Designing a nanobody against an archaeal DUF504 protein

This site posed a problem of mixed chemistry: leucines and isoleucines lay right beside a glutamate and several uncharged polar groups. Burying the greasy side chains is generally favorable, but covering their polar neighbors takes away water that they would otherwise hydrogen-bond to.

The target was a DUF504 domain-containing protein from a Nitrososphaerota archaeon, possibly just one domain of it. Every structure and outcome below came from computer prediction, not measurement.

Target sequence: MRRKKGKLEEVISKARYYDDIDLYQVSYRNFDNIITIPLKEFILLSSAFESIPISRIVEIKKRHTIVYKKIIPNSKIY

Starting nanobody: QVQLQESGGGLVQAGGSLRLSCAASGSNISNQPAGWYRQAPGKQREFVAISLNDQTNYAGSVKGRFTISRDNAKNTVYLQMNSLEPEDTAVYYCNVYVDPVTYWGQGTQVTVSA

Predicted starting complex, target first:
């Protein structure tokens, strides 16, 4: 049986192939900063996630709606 | 409000070189995504190059020939275009993203004659 895609990959695939990618922004961690750029430009900049891996993505919005938020494991905080 | 002004376009023979400039005002763009796009007559606007921090990428058709760079002291992004070919003929646009808006310049014409 084929392995199920993760939530992040499903959101990105929808944005690229089944929706208007220009409506999407990504927030990703770069050192001690969170950088927000359009999803389309992130894909171009990262060479389709090669130079900036998708694990750096902490949030994706469509317009003003969060469609992906990274889950932080609770075991290290509390 | 960010304003972008492209310059450096013109007529050049195949094999020649041009350097495009994109001067920004209204915001410091040193830490903002900036890119170059182009549109030939009757075609859709296409990606050429993008820069943010130490990362760059290029369209396959220009890789090895074009180089994006910055001069942060001048708040300016450049596109060095070498080994120009007639199919590089287009209006070239720069853009910069300053959340939540993408700003575009007016474009500069590049014409490469055989």
């Amino acid at each position: 049986m084929r392995r199920k895609k993760g939530k992040l990959e499903e959101v990105i695939s929808k944005a690229r192939y089944y929706d208007d990618i220009d409506l999407y922004q990504v927030s990703y961690r770069n050192f001690d900063n969170i950088i927000t750029i359009p999803l389309k430009e992130f894909i171009l900049l990262s060479s389709a996630f090669e130079s900036i891996p998708i694990s750096r993505i902490v949030e994706i919005k469509k317009r003003h709606t969060i469609v992906y938020k990274k889950i932080i494991p609770n075991s290290k905080i509390y | 409000q960010v304003q972008l002004q492209e310059s450096g376009g013109g007529l050049v023979q195949a094999g020649g070189s041009l350097r495009l400039s994109c001067a920004a005002s209204g915001s410091n763009i040193s830490n903002q995504p900036a890119g170059w796009y182009r549109q030939a007559p009757g075609k859709q606007r296409e990606f050429v190059a993008i820069s943010l921090n130490d990362q760059t990428n290029y369209a396959g058709s220009v890789k090895g020939r074009f180089t994006i760079s910055r001069d942060n002291a001048k708040n300016t992004v450049y596109l060095q275009m070498n080994s120009l070919e007639p199919e590089d003929t287009a209006v070239y646009y720069c853009n910069v993203y300053v959340d939540p808006v993408t700003y575009w310049g007016q474009g500069t014409q590049v014409t490469v004659s055989a």

Numbering runs sequentially along each chain rather than by an antibody scheme. The target offered helical residues E41, L44 and L45, strand residues including I35, I37 and P38, and loop residues S47, S51 and I52.

In the starting nanobody, CDR2 residues I50, L52, Q55 and N57, with framework F47, gathered around the target's helical leucines. P33 in CDR1 and Y97 in CDR3 lay against target I37, and N95 in CDR3 hydrogen-bonded to target E41. Each mutant was made from, and compared with, the best design so far.

1. S to L at position 51, in CDR2, ranked worse and was dropped. The serine had only grazed target L45, yet the mutant gave no reliable model of the complex. So faint a contact does not explain the result, though a small residue may have been needed to preserve the loop's shape.

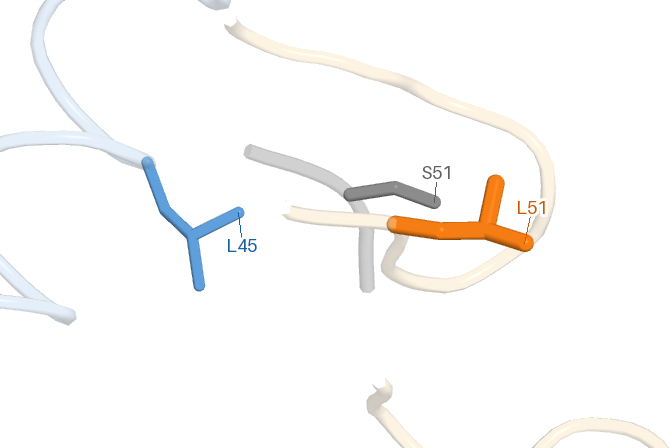
S to L at position 51 near target L45, with the old side chain in gray, the new one in orange and the target's residues in blue. In every panel, a dashed line is a polar contact in that particular model; the text follows the consensus of the predictions, so the two can differ.

2. N to L at position 53, in CDR2, was predicted to be advantageous and was carried forward. Both side chains merely brushed target N30 and I35, so the contacts offered no clear explanation. A nonpolar group may simply have been more comfortable beside the isoleucine.

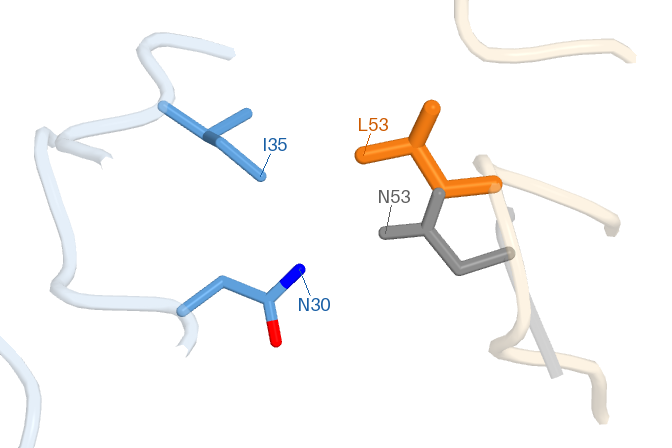
N to L at position 53, with target N30 and I35.

3. T to M at position 102, in CDR3, was tolerated, ranking about level with the best design so far. Threonine had made no consistent contact, whereas the longer methionine reached target E41. The added contact brought no clear benefit here, and threonine stayed.

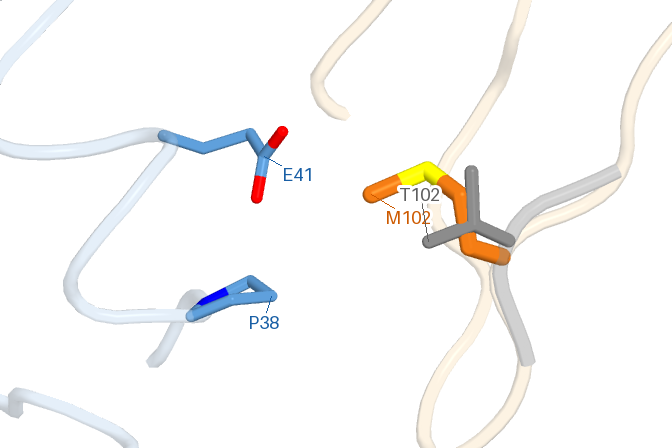
T to M at position 102, with target P38 and E41.

4. With N to Q at position 57, in CDR2, the modelled interaction got weaker. Asparagine had hydrogen-bonded to the backbone of target L44 and rested against L45. Glutamine touched target L44, L45 and S47 but lost the hydrogen bond. Its extra methylene probably put the amide out of register, and asparagine was retained.

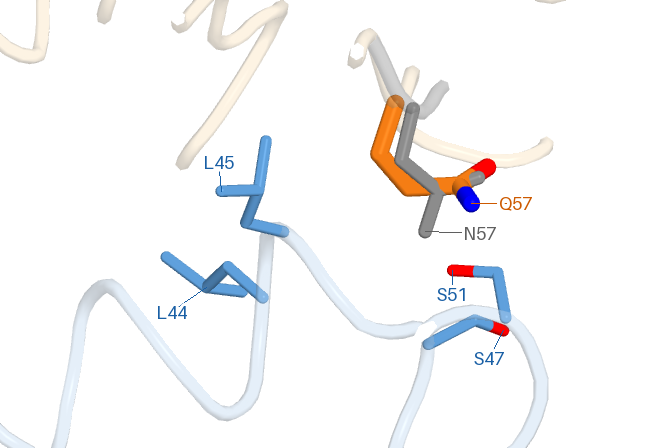
N to Q at position 57, with target L44, L45, S47 and S51.

5. L to W at position 52, in CDR2, was predicted to be severely damaging and was discarded. Leucine had nestled among target I35, I37 and L45, bridging strand and helix. With tryptophan, no dependable binding arrangement emerged. The large, rigid indole was presumably too much for a space that suited leucine.

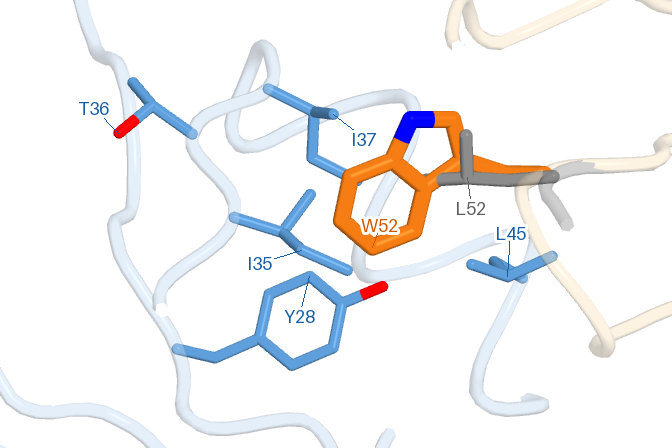
L to W at position 52, overlaid on the earlier design's pose, with target Y28, I35, T36, I37 and L45.

6. L to D at position 53 underperformed badly in silico, so leucine remained. It had only skimmed target N30 and I35, but the aspartate mutant could not be placed with confidence. A carboxylate is costly to strip of water, which suggests that even this marginal position disfavored negative charge beside the hydrophobic patch.

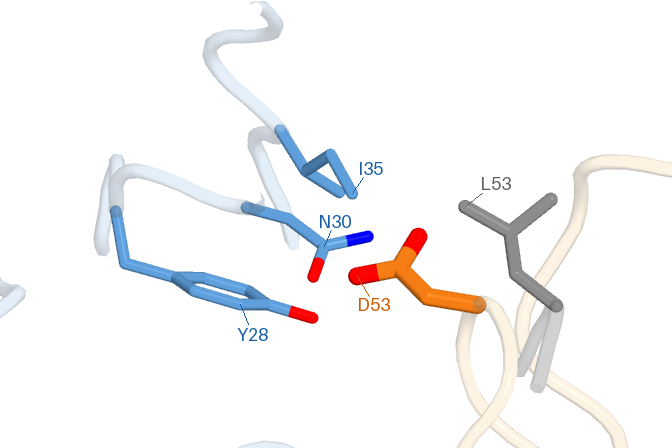
L to D at position 53, overlaid on the earlier design's pose, with target Y28, N30 and I35.

7. I to M at position 50, in CDR2, together with Y to N at position 97, in CDR3, made a much poorer predicted binder. Isoleucine had covered target E41, L44 and L45, and tyrosine had covered target I37 and P38. The mutant had no convincing docked structure and was dropped. Either methionine's flexibility or the missing ring could have been responsible.

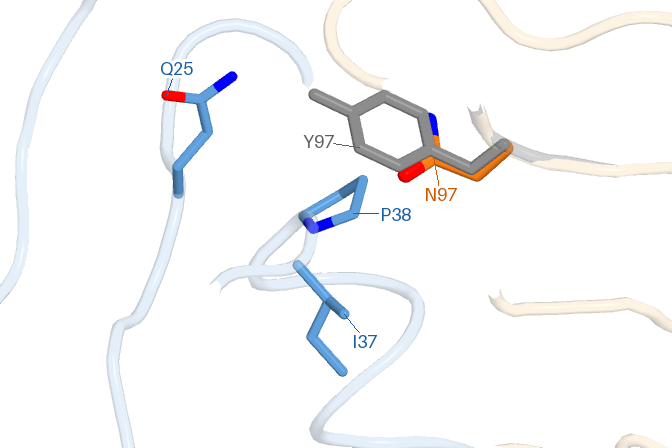
Y to N at position 97, overlaid on the earlier design's pose, with target Q25, I37 and P38.

8. Y to W at position 97 outperformed the best design so far in silico and took its place. Tryptophan kept tyrosine's contacts with target I37 and P38 and extended to Q25 and T36, while binder N57 picked up a contact with target S47. Aromatic rings pack well against proline, and the broader indole probably covered this strand surface more fully.

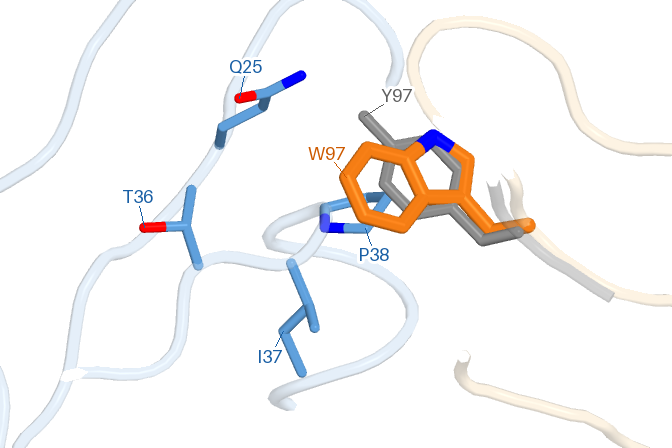
Y to W at position 97, with target Q25, T36, I37 and P38.

9. D to G at position 99, in CDR3, ranked worse and was not kept. Aspartate had hydrogen-bonded to target Q25, while glycine made no lasting contact. The lost bond may have mattered, but glycine also loosens a backbone, and extra flexibility near binder W97 was another plausible cause.

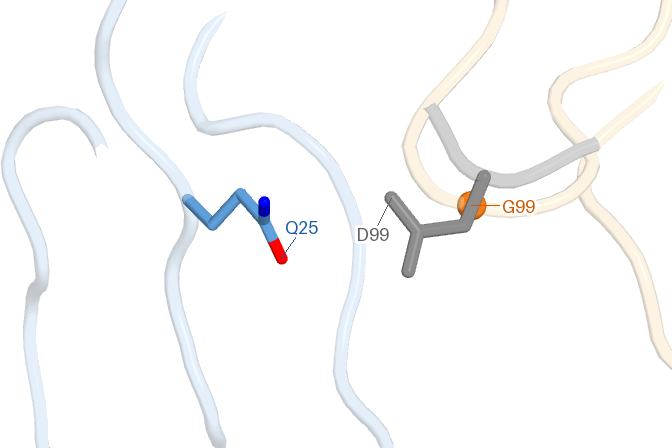
D to G at position 99, with target Q25.

10. W to F at position 97 gave a poorer predicted binder, so tryptophan stayed. Phenylalanine touched the same target residues, Q25, T36, I37 and P38. Elsewhere, binder N57 traded packing against target S47 for a hydrogen bond, binder N95 bonded to target E41, and binder D99 lost its bond to target Q25. The smaller ring probably buried less surface despite having the same partners.

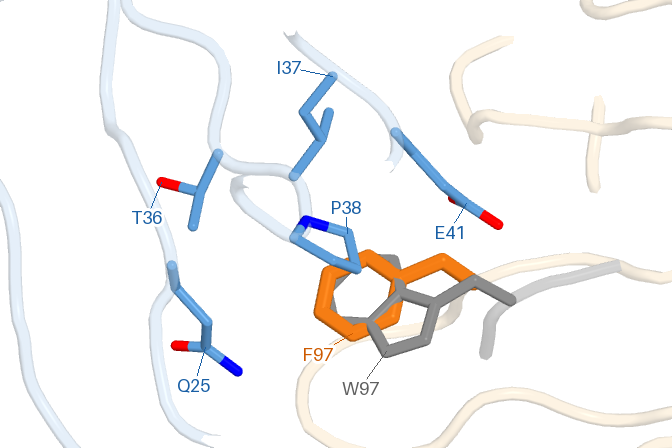
W to F at position 97, with target Q25, T36, I37, P38 and E41.

11. Q to V at position 55, in CDR2, weakened the modelled interaction and was set aside. Glutamine had hydrogen-bonded to target Y28 and leaned on L45. Valine kept the L45 contact and added target I52, but its side chain cannot hydrogen-bond. In this background, the extra packing apparently did not repay the lost bond.

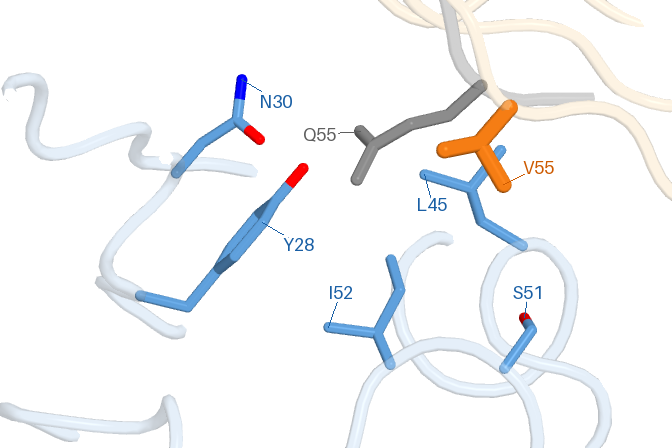
Q to V at position 55, with target Y28, N30, L45, S51 and I52.

12. N to L at position 57 ranked far worse and was dropped. Asparagine had bonded to the backbone of target L44 while touching L45 and S47, and the mutant yielded no trustworthy complex. Leucine is similar in size and shape but has no amide, which again pointed to the hydrogen bond as the important feature.

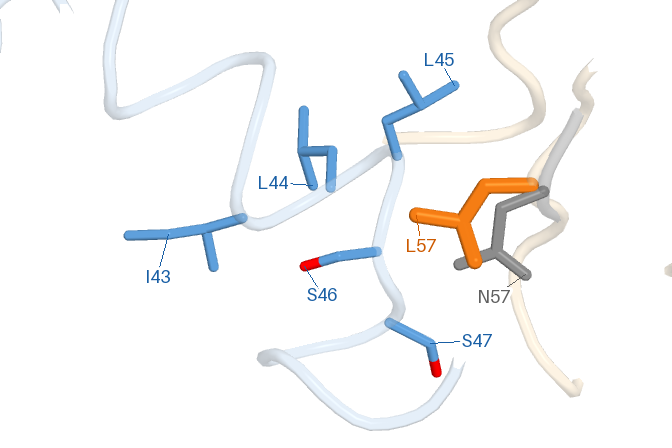
N to L at position 57, overlaid on the earlier design's pose, with target I43, L44, L45, S46 and S47.

13. The modelled interaction got much weaker with I to N at position 50, and isoleucine was retained. It had lain across target E41, L44 and L45, whereas the mutant's placement was uncertain. Asparagine likely removed hydrophobic bulk from the heart of the interface and put a polar group against two leucines.

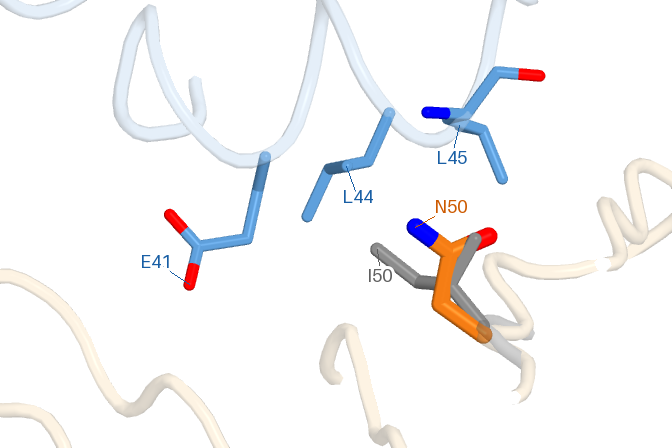
I to N at position 50, overlaid on the earlier design's pose, with target E41, L44 and L45.

14. W to L at position 97, combined with D to L at position 99, was predicted to be highly damaging. Tryptophan had spanned target Q25, T36, I37 and P38, and aspartate had bonded to Q25. No credible complex was modelled, and neither replacement was kept. The pair removed both a flat ring and a hydrogen-bond acceptor, so their costs could not be separated.

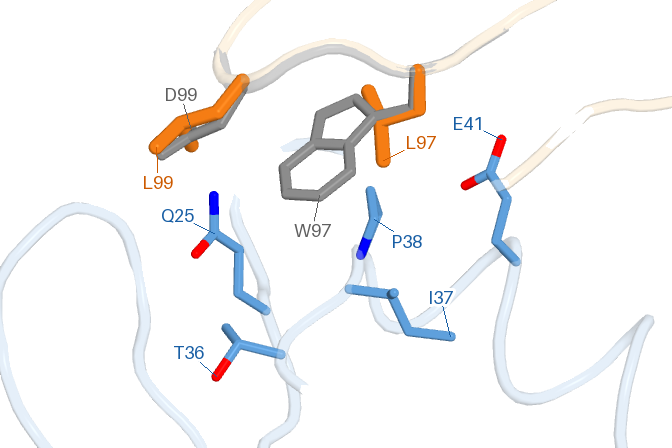
W to L at position 97 and D to L at position 99, overlaid on the earlier design's pose, with target Q25, T36, I37, P38 and E41.

15. L to H at position 52, with L to P at position 53, underperformed by a wide margin in silico and was discarded. Binder L52 had sat against target I37 and L45, while binder L53 just grazed target I35. The mutant found no well-defined position on the target. Histidine may have been too polar, proline may have distorted CDR2, or both.

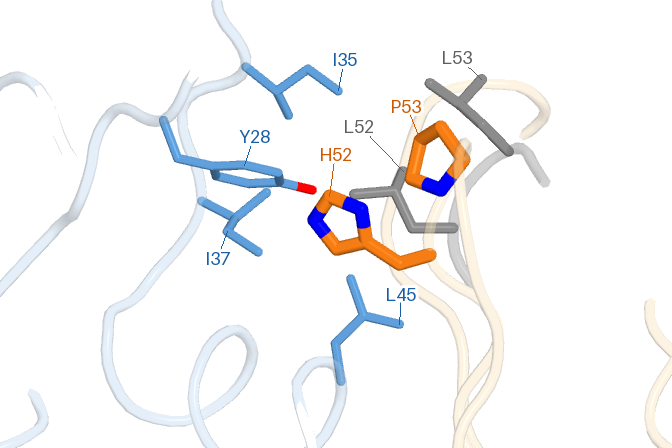
L to H at position 52 and L to P at position 53, overlaid on the earlier design's pose, with target Y28, I35, I37 and L45.

16. P to F at position 33, in CDR1, plus L to F at position 53, ranked worse, and neither was adopted. Binder F33 added target P38 and E41 to proline's contact with I37, and binder F53 pressed more firmly on target I35. Binder Y37 gained a hydrogen bond to target E41, but binder Q55 and D99 lost theirs to target Y28 and Q25. One or both rings may have nudged the interface out of alignment.

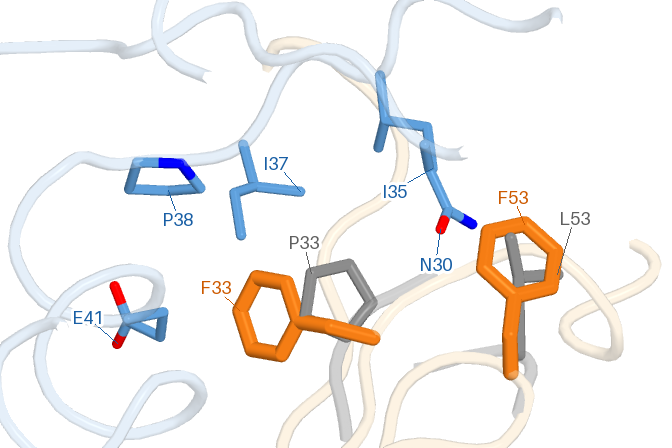
P to F at position 33 and L to F at position 53, with target N30, I35, I37, P38 and E41.

17. N to V at position 57 produced a far poorer predicted binder and was dropped. Asparagine's bond to the target L44 backbone and its contacts with L45 and S47 gave way to an unreliable model. Like glutamine and leucine, valine presumably could not place a hydrogen-bonding group where the target needed one.

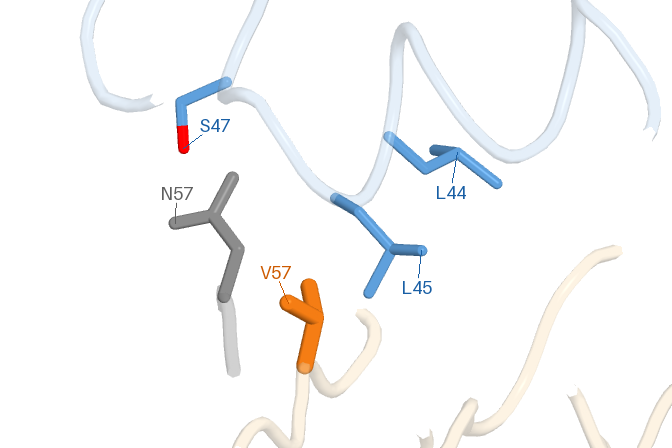
N to V at position 57, with target L44, L45 and S47.

18. With P to L at position 33, the modelled interaction got stronger, and the replacement was carried forward. Proline had touched only target I37, while leucine also reached E41. Binder W97 gained a hydrogen bond to the backbone of target T36, although binder D99 lost its bond to target Q25. Leucine probably filled the space between strand and helix better, and the D99 bond appeared dispensable here.

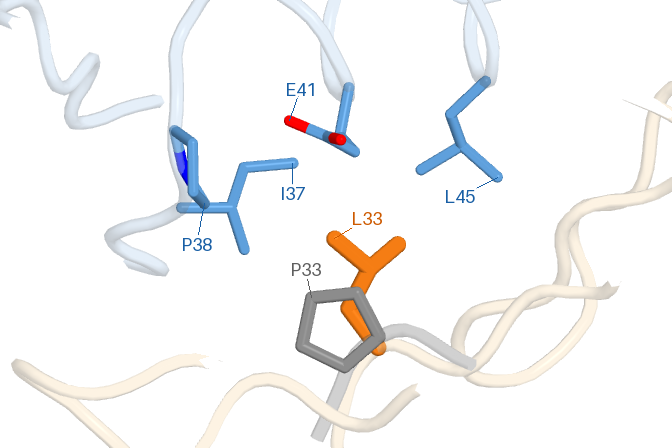
P to L at position 33, with target I37, P38, E41 and L45.

19. Q to V at position 55, together with T to M at position 102, ranked better, and both were kept. Valine touched target L45 and I52, as glutamine had. Methionine reached target E41 where threonine had made no stable contact, and binder L33 extended to target L45. Neither replacement had helped alone in earlier backgrounds. By now, however, glutamine had no bond to target Y28 to lose, which may have made valine less costly. The gain could not be assigned to either one.

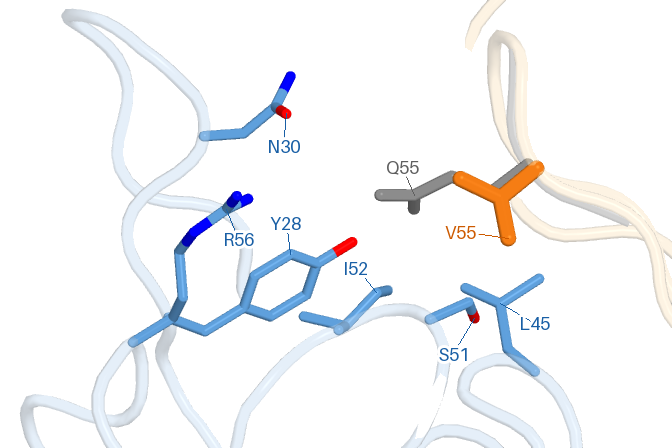
Q to V at position 55, with target Y28, N30, L45, S51, I52 and R56.

That last mutant was the best design overall and ranked far better than the start, with a confidently predicted interface. It carried five replacements: P to L at position 33, N to L at 53, Q to V at 55, Y to W at 97 and T to M at 102.

Final nanobody: QVQLQESGGGLVQAGGSLRLSCAASGSNISNQLAGWYRQAPGKQREFVAISLLDVTNYAGSVKGRFTISRDNAKNTVYLQMNSLEPEDTAVYYCNVWVDPVMYWGQGTQVTVSA

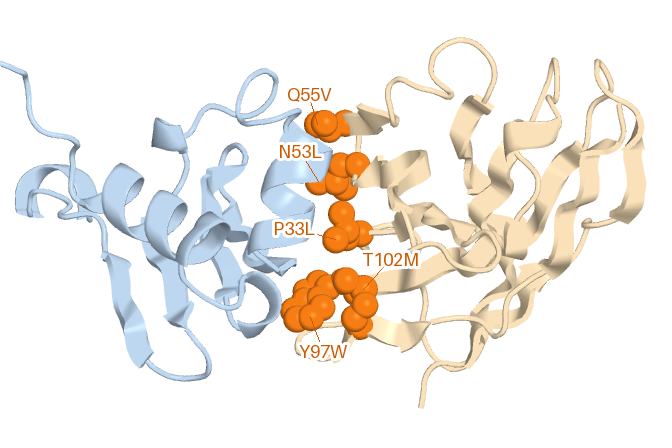
The whole final complex, with the target in pale blue, the binder in pale orange and the side chains that differ from the start as orange spheres.

For this target, the predictions favored a core of medium-sized aliphatic side chains. Binder L33, I50 and L52 together covered target I37, E41, L44 and L45, with the untested framework F47 also resting on L44. Two more specialized residues flanked that core. Position 57 needed asparagine, apparently for its precise reach to the target L44 backbone. Position 97 did best with tryptophan, whose broad ring covered target I37 and P38 and could hydrogen-bond to the T36 backbone.

Around the edges, the predictions preferred serine to leucine at binder position 51, leucine to asparagine or aspartate at 53, and aspartate to glycine at 99. Valine at 55 and methionine at 102 were favored only as a pair, in a design that already had L33.

The predictions argued against a polar residue at binder position 50, a bulky ring at 52, negative charge at 53, a smaller ring at 97 and every substitute tried for N57. Touching more target residues was not enough by itself: the favored designs extended their hydrophobic coverage while keeping N57 bonded to the target's backbone.